The target is an oxidoreductase from Pseudomonadota.

Target sequence: MERQVCVVTGSSSGIGAATARLFASRGWNVVVNYSREAAPAEAVAAECRALGAEVLVVKANVAEDADCRALAAAVDAKWGRCDVLVNNAGTTKFVHVRNFDGLDAADFQRIYGVNVVGAFQMVRAFTPLLKKHPGSGVVNISSIAAATGLGSCLAYAASKGALNTLTMSLARALGPEVRVNAIAPGLVETPWLQNGMGAEKYAAGVEAYKVRSALADIILPEDIATTAWYLGVDARKTTGEVLLVDAGTKVPPP

Starting nanobody, numbered sequentially along the chain: EVQLVESGGGLVQAGGSLRLSCAASGFTFSESSVGWYRQAPGKQRVVVASIYSGGSARYSNSVKGRFTISRDNAKNTVYLQMNSLKPEDTAVYYCAKAYDGSIVDFFDENAYWGQGTQVTVSS

This is the structural model for those sequences.
Amino acid sequence: MERQVCVVTGSSSGIGAATARLFASRGWNVVVNYSREAAPAEAVAAECRALGAEVLVVKANVAEDADCRALAAAVDAKWGRCDVLVNNAGTTKFVHVRNFDGLDAADFQRIYGVNVVGAFQMVRAFTPLLKKHPGSGVVNISSIAAATGLGSCLAYAASKGALNTLTMSLARALGPEVRVNAIAPGLVETPWLQNGMGAEKYAAGVEAYKVRSALADIILPEDIATTAWYLGVDARKTTGEVLLVDAGTKVPPP
Amino acid sequence: EVQLVESGGGLVQAGGSLRLSCAASGFTFSESSVGWYRQAPGKQRVVVASIYSGGSARYSNSVKGRFTISRDNAKNTVYLQMNSLKPEDTAVYYCAKAYDGSIVDFFDENAYWGQGTQVTVSS
């Protein structure tokens, strides 16, 4: 039986890597994507192959339309299908929300180009493949920052708000053939956050999150991966939705 | 205007106790979560305890079992009872108004902070 195919952008680490591994472990073939460093992506690919998957490792910057089209062409040539597209590639700048001078227009443009335009370009490039099989899904990795206005910087939060709106628009445009949903994670344990903020600030933030969240915990990449599977594969009647996975920070305990 | 005023800090020997108070005004106290944070010299400000509007309390691992947070809605006051104090508890302690279900921006925890009260634990 022909294996289904999941494409995960930004899948050399964190949420993307966990998502690629989960799909591989469940009998799917996967694309592992990176934009900068091949070695972490090859390590994830090796893990996915050990789980029984065929893996395509592709360098692509989702902000570049030509890269998105080349990636879709490679998937078409290798498997001729894409059943789930996970738009996880993202970028930010770690700038305190009151430090307006720490952000310039180029920062906004760069972050929007990856987080919003990149997701659109991937969906556009993959639409022919996504429409080949009923029940195909797109899962956009957004953020609770879209709802709170908080996060690593103002430009990042704005970009994730835009991604939520794009999710709804794409769901309208691609139904009935393709479902389009988003996940809005809270604080996820990833190297991306640890590297961006430094170990002491990260540890302080994790402790604060655990004290304040209703579930008294942070989120693991695997928690998001499981949710991506649900939205991309199992949730046959859900489209245009943003599903919050935040361990209960949005709803205060009694 | 939101105001939070801490009091009750001081010098205490290891093993001793202190009770901190935080007088709050400028918001609906009974519907708000309030917490205590502390900052040792040269360190990041870290959470100590939080108390929710319904009275549930949460503690950092470093203080669990030794500190108790409580609230008196009639007095618009939050308390931190600190028992079995250790030298590593030495810090400036800040009262903070909890965010209304928003994700905590761990770069910016200080939208509504008090001035702080010094606690020094001598060995």
């Amino acid at each position: 039986m022909e294996r289904q195919v999941c494409v995960v952008t930004g899948s050399s680490s964190g949420i993307g890597a966990a998502t690629a591994r989960l799909f591989a472990s469940r009998g799917w073939n996967v694309v592992v994507n990176y934009s900068r460093e091949a070695a972490p992506a090859e390590a994830v690919a090796a893990e996915c192959r050990a789980l029984g998957a065929e893996v395509l490792v592709v360098k692509a910057n989702v902000a570049e339309d030509a890269d998105c089209r080349a990636l879709a062409a490679a998937v078409d040539a290798k498997w001729g299908r894409c059943d789930v597209l996970v738009n996880n590639a993202g970028t930010t700048k770690f700038v305190h929300v009151r430090n307006f001078d720490g952000l310039d227009a180029a920062d906004f443009q760069r972050i929007y180009g990856v987080n919003v335009v990149g997701a659109f370009q991937m969906v556009r490039a993959f639409t022919p493949l996504l429409k080949k099989h009923p029940g195909s899904g797109v899962v956009n990795i957004s953020s609770i920052a879209a709802a709170t206005g908080l996060g690593s910087c103002l430009a990042y939060a704005a970009s994730k708000g835009a991604l939520n709106t794009l999710t709804m628009s794409l769901a309208r445009a691609l139904g009935p053939e393709v479902r389009v949903n988003a996940i809005a994670p809270g604080l996820v344990e990833t190297p991306w956050l640890q590297n961006g903020m430094g170990a002491e600030k990260y540890a302080a933030g994790v402790e604060a999150y655990k004290v304040r969240s209703a579930l008294a915990d942070i989120i693991l990449p695997e928690d998001i991966a499981t949710t991506a599977w649900y939205l991309g594969v199992d949730a046959r009647k859900t489209t245009g939705e943003v599903l919050l996975v935040d361990a209960g920070t949005k709803v205060p305990p009694p | 205007e939101v105001q939070l005023v801490e009091s009750g800090g001081g010098l205490v020997q290891a093993g001793g106790s202190l009770r901190l108070s935080c007088a709050a005004s400028g918001f609906t106290f009974s519907e708000s979560s309030v917490g205590w944070y502390r900052q040792a010299p040269g360190k990041q400000r870290v959470v100590v305890a939080s108390i929710y509007s319904g009275g549930s309390a949460r503690y950092s691992n470093s203080v669990k079992g030794r500190f108790t947070i409580s609230r008196d809605n009639a007095k618009n006051t939050v308390y931190l009872q600190m028992n079995s104090l250790k030298p590593e508890d030495t810090a400036v302690y800040y009262c903070a108004k909890a965010y209304d279900g928003s994700i905590v921006d761990f770069f910016d925890e200080n939208a509504y902070w008090g001035q702080g009260t010094q606690v020094t634990v001598s060995s």

All structures and binding effects described here are computed predictions, not measurements.

## Design 1: Y52->T

Q: The binder's Y52, in CDR2, hydrogen-bonds to the backbone of target V211 and rests against R212 and P253. Does Y52->T reduce predicted binding?

A: Yes, it reduces it. The variant cannot be placed reliably, so its contacts are unknown. Threonine may be too short to replace the ring.

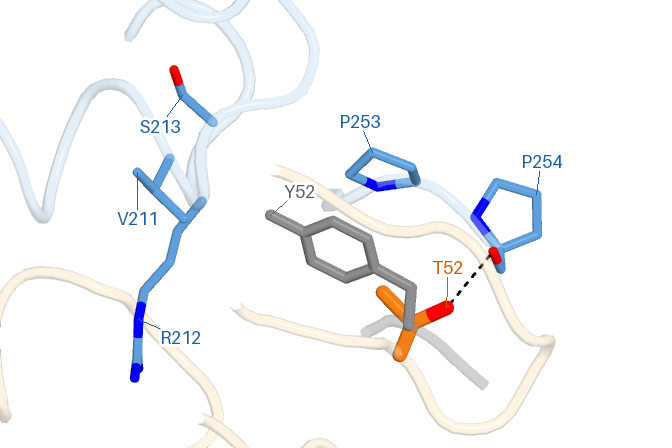
Y52->T near target V211, R212 and P253, with the old side chain gray, the new one orange and target residues blue. Each close-up shows one of several predicted models, with close polar atoms joined by dashes; the discussion ignores those that don't recur across predictions.

## Design 2: S33->N

Q: S33, in CDR1, only grazes target R212. What does S33->N do to predicted affinity?

A: Nothing meaningful. N33 finds no stable partner, and binder I103 loses contact with target T148. Position 33 seems to contribute little, and the starting design stays.

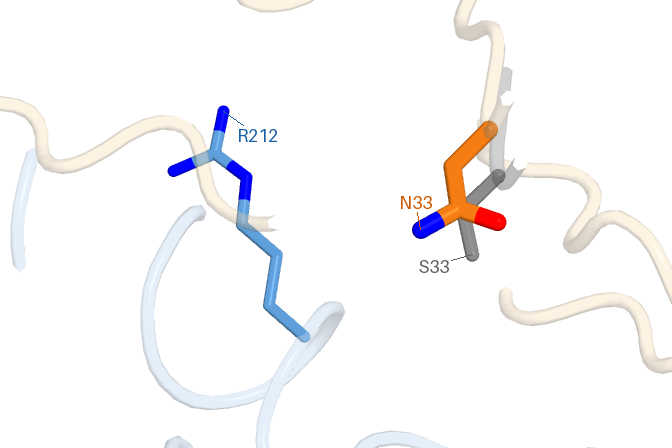
S33->N with target R212.

## Design 3: R58->W

Q: R58, in CDR2, lies against target V211 and hydrogen-bonds to the backbone of S213 and A214. Is predicted binding up, down or flat after R58->W?

A: Down, sharply. No trustworthy pose emerges. A rigid indole probably cannot reproduce arginine's reach and multiple hydrogen-bond donors.

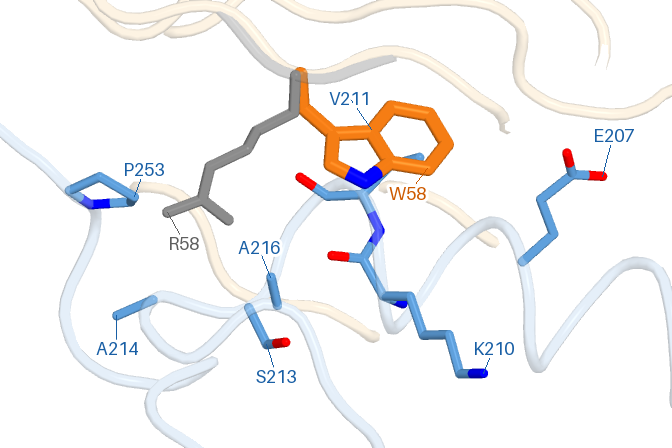
R58->W laid onto the earlier pose, near target V211, S213 and A214.

## Design 4: S50->Y

Q: S50, in CDR2, just brushes target V211. What impact does S50->Y have on binding strength?

A: Predicted binding strength increases greatly. Y50 packs against target V211 and R212, probably filling space that serine leaves empty. In CDR3, V104 gains packing and a backbone hydrogen bond with target T249, and D105 hydrogen-bonds to target T148. This becomes the best design so far.

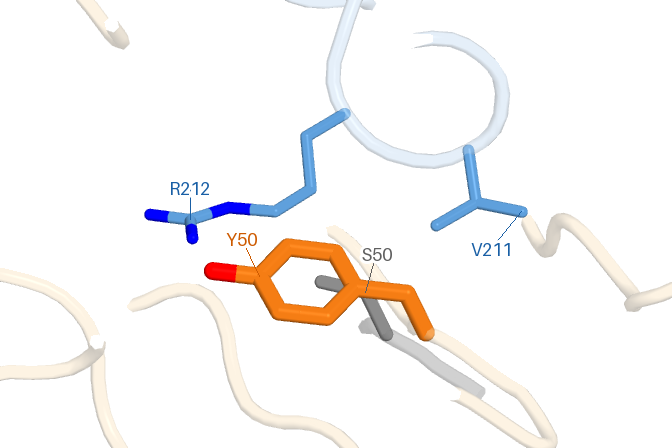
S50->Y with target V211 and R212.

## Design 5: Y52->W and F106->Y

Q: Binder Y52 now touches target P252 and P253 while bonding to V211's backbone. F106, in CDR3, sits among target L187, M197, Y202 and G205. Do Y52->W and F106->Y together reduce binding?

A: No, predicted binding holds, and neither edit is kept. W52 covers target R212, P252 and P253, while Y106 contacts target G186, L187 and L193. Both sites may tolerate another aromatic ring, or the effects may cancel.

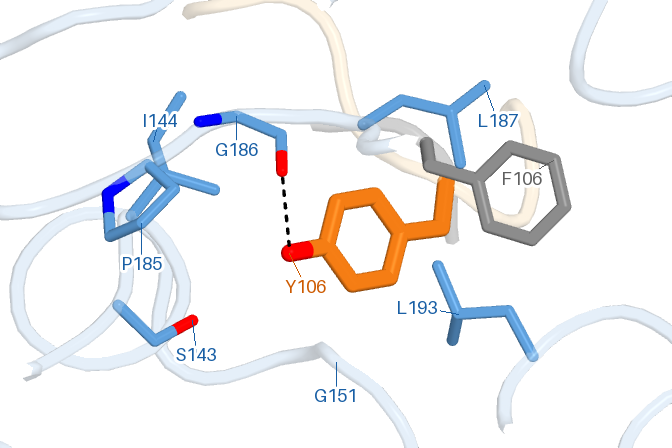
F106->Y among target residues including G186, L187 and L193.

## Design 6: A111->Y

Q: A111, in CDR3, has no consistent target contact. What does A111->Y do to predicted affinity?

A: It lowers it. Y111 hardly reaches target R212. Binder R58 gains a hydrogen bond, but S56, V104 and D105 lose bonds to target P254, T249 and T148, respectively. The added bulk may shift the loops.

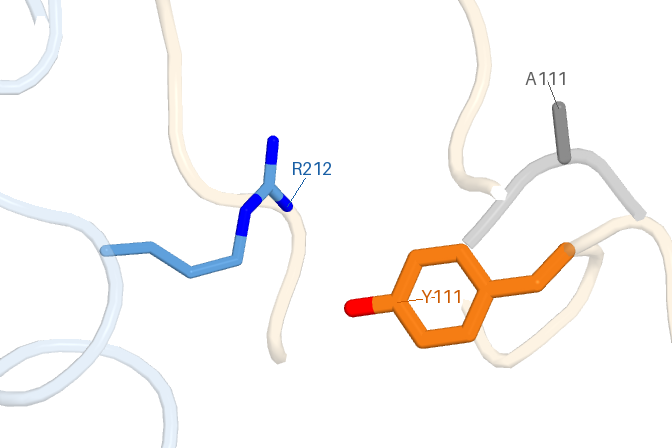
A111->Y with target R212.

## Design 7: A98->E

Q: The binder's A98, in CDR3, lightly touches target R212. Up, down or flat: predicted binding after A98->E?

A: Far down. E98 forms a salt bridge with target R212, yet binder V104 and D105 lose their hydrogen bonds to target T249 and T148. Accommodating a long, charged side chain here probably costs more than the bridge repays.

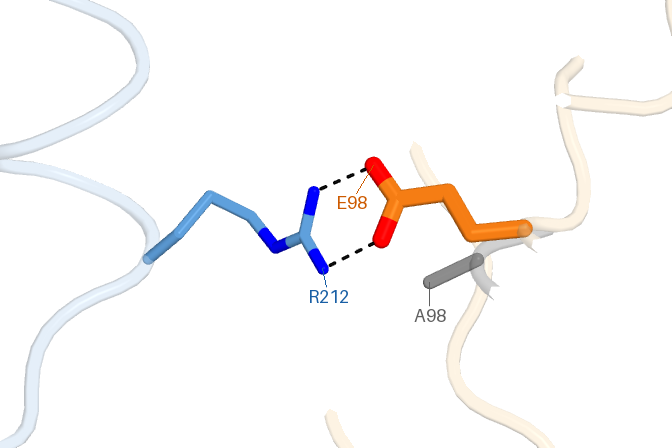
A98->E with target R212.

## Design 8: Y50->D and V104->I

Q: Binder Y50 leans on target V211 and R212. Binder V104 contacts target R212 and T249, bonding to the latter through its backbone. How do Y50->D and V104->I affect binding strength?

A: Predicted strength decreases greatly. D50 makes a salt bridge with target R212, and I104 keeps R212 but loses T249. Given design 4, removing the ring is a likely cause, though the two edits are not separated.

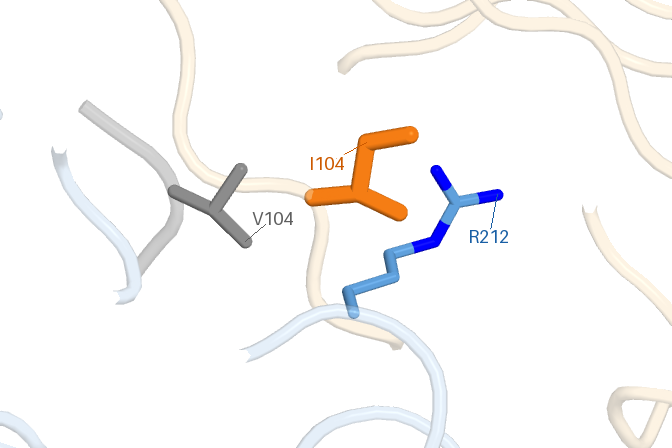
V104->I beside target R212, with the old binder laid onto the new pose.

## Design 9: Y52->F and V104->S

Q: Binder Y52 engages target V211, P252 and P253, and binder V104 engages target R212 and T249. Do Y52->F and V104->S reduce binding?

A: No, modelled binding holds, and the best design so far is unchanged. F52 gives up the V211 hydrogen bond and packs against target R212, P252 and P253. S104 retains target T249 but loses R212. A gain at one site could mask a loss at the other.

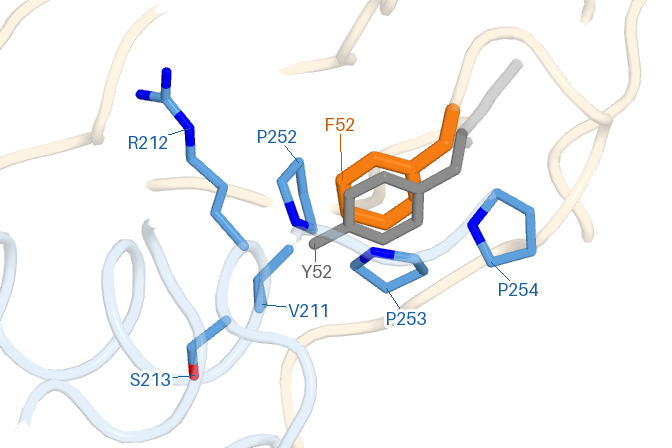
Y52->F near target V211, R212, P252 and P253.

## Design 10: Y52->N

Q: Binder Y52 still bonds to target V211 and lies against P252 and P253. What does Y52->N do to predicted affinity?

A: It lowers it. N52 hydrogen-bonds to the backbone of target P253 and P254 and touches P254. As with threonine, a small polar group seems a poor substitute for a ring beside these prolines.

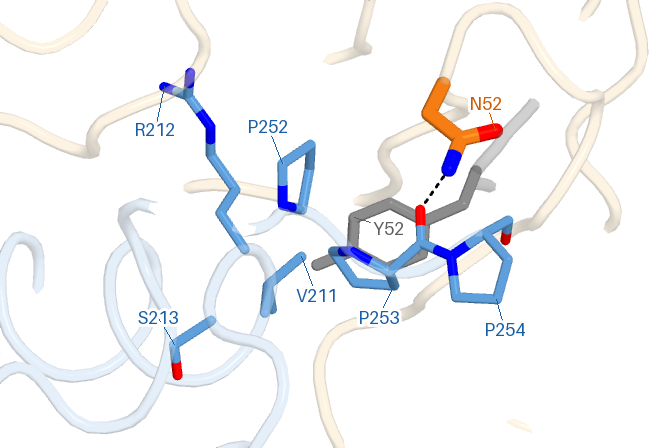
Y52->N near target V211, P252, P253 and P254.

## Design 11: N110->D

Q: N110, in CDR3, makes glancing contact with target R212. Does binding go up, go down or stay flat after N110->D?

A: Down, by prediction. D110 forms a salt bridge with target R98, while binder I103 and V104 lose hold of target T249. The new attraction may draw CDR3 out of position.

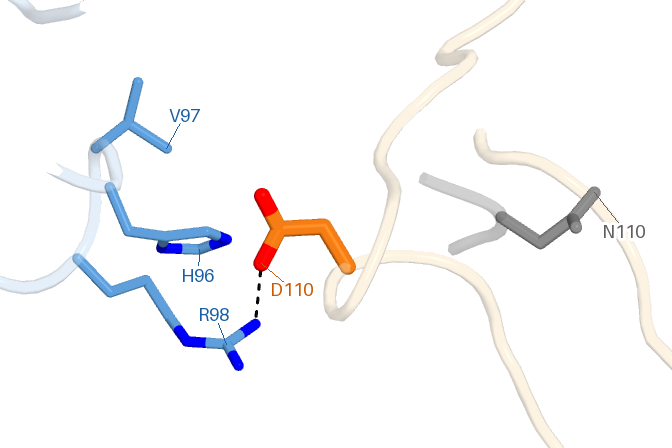
N110->D near target H96, V97 and R98, with the old binder laid onto the new pose.

## Design 12: Y52->F

Q: Binder Y52 offers a hydrogen bond to target V211 and packing to P252 and P253. What is the impact of Y52->F alone?

A: Predicted binding strength increases, making this the best design so far. F52 loses the hydrogen bond but adds target R212 to its proline contacts. Without the hydroxyl, the ring may settle more comfortably. This also suggests that V104->S cancels the benefit in design 9.

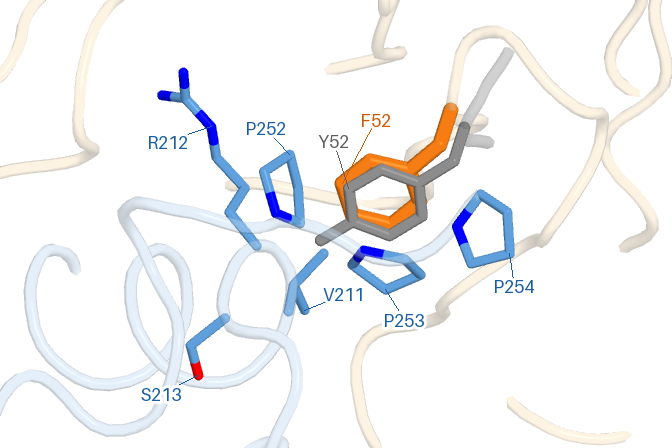
Y52->F with target V211, R212, P252 and P253.

## Design 13: A98->P and G101->D

Q: In CDR3, A98 skims target R212 and G101 has no lasting target contact. Do A98->P and G101->D reduce binding?

A: No, they increase predicted binding, and both are carried forward. P98 packs against target R212, which now hydrogen-bonds to the backbones of binder D100, D101 and I103. Binder S102 reaches target K250, although some framework contacts with target E207 and A208 disappear. Adding proline and removing glycine may stiffen the loop around R212, but neither edit can be credited alone.

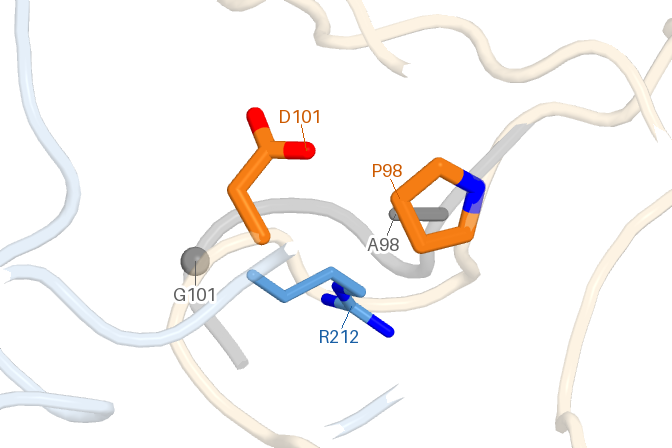
A98->P and G101->D around target R212, with the old binder laid onto the new pose.

## Design 14: R58->M

Q: Binder R58 now hydrogen-bonds to the backbone of target V211, S213 and A214, and touches V211 and A216. What does R58->M do to predicted affinity?

A: It lowers it. M58 keeps only the packing against target V211. Methionine's side chain cannot donate hydrogen bonds, so this result, like design 3, suggests that arginine's bonds matter.

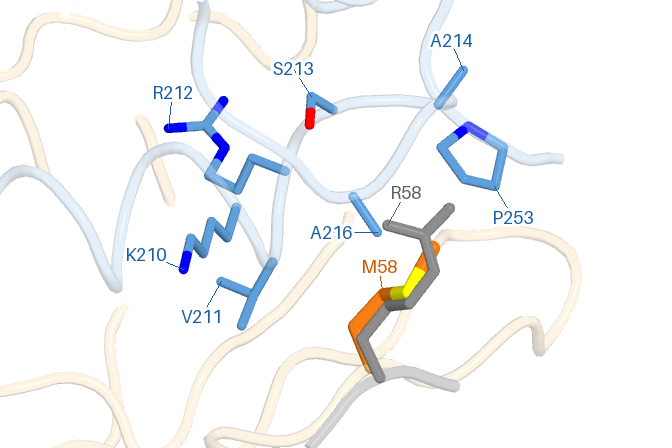
R58->M near target V211, S213, A214 and A216.

## Design 15: D105->L

Q: D105, in CDR3, rests against target L150. Up, down or flat: predicted binding after D105->L?

A: Down, by a wide margin. L105 only brushes target L150, A208 and R212. Binder D100 loses its bond to target R212, and binder F107 leaves target F94 and G151. Despite its hydrophobic neighbour, aspartate may support a loop shape that leucine does not.

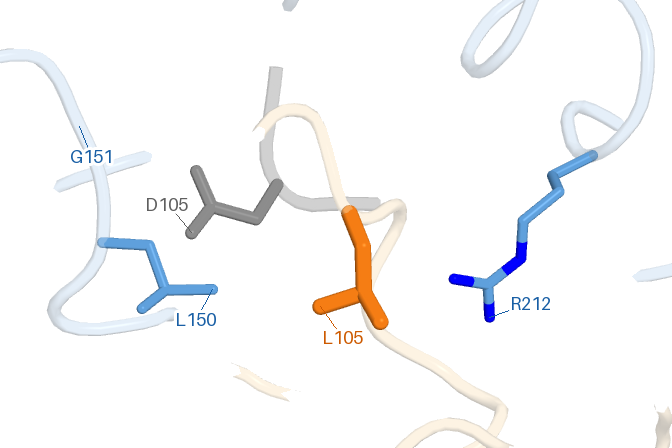
D105->L near target L150, G151 and R212.

## What this target wants

The overall best is design 13, which carries S50->Y, Y52->F, A98->P and G101->D. It is predicted to bind far better than the start, with a confidently modelled interface.

Final sequence: EVQLVESGGGLVQAGGSLRLSCAASGFTFSESSVGWYRQAPGKQRVVVAYIFSGGSARYSNSVKGRFTISRDNAKNTVYLQMNSLKPEDTAVYYCAKPYDDSIVDFFDENAYWGQGTQVTVSS

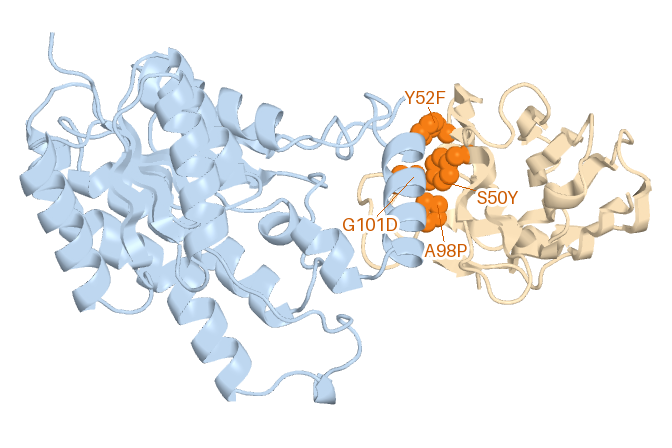
The final complex, with the target pale blue, the binder pale orange and side chains that differ from the start as orange spheres.

The predictions favor a binder that surrounds target R212 with packing and hydrogen bonds. In CDR2, that means tyrosine at 50 and phenylalanine at 52, with arginine at 58 to bond to the nearby target backbone.

In CDR3, they favor P98 and D101 as a pair, valine at 104 and aspartate at 105. The binder's aromatic F106 and F107 cover a hydrophobic patch around target L193 and M197, and its D108 pairs with target H96 and R98, though no single edit tests these three positions.

The predictions disfavor small polar residues at binder position 52, tryptophan or methionine at 58, leucine at 105 and tyrosine at 111. A new salt bridge is not enough either: the designs with D50, E98 or D110 each gain one, lose CDR3 contacts elsewhere and are predicted to bind more weakly.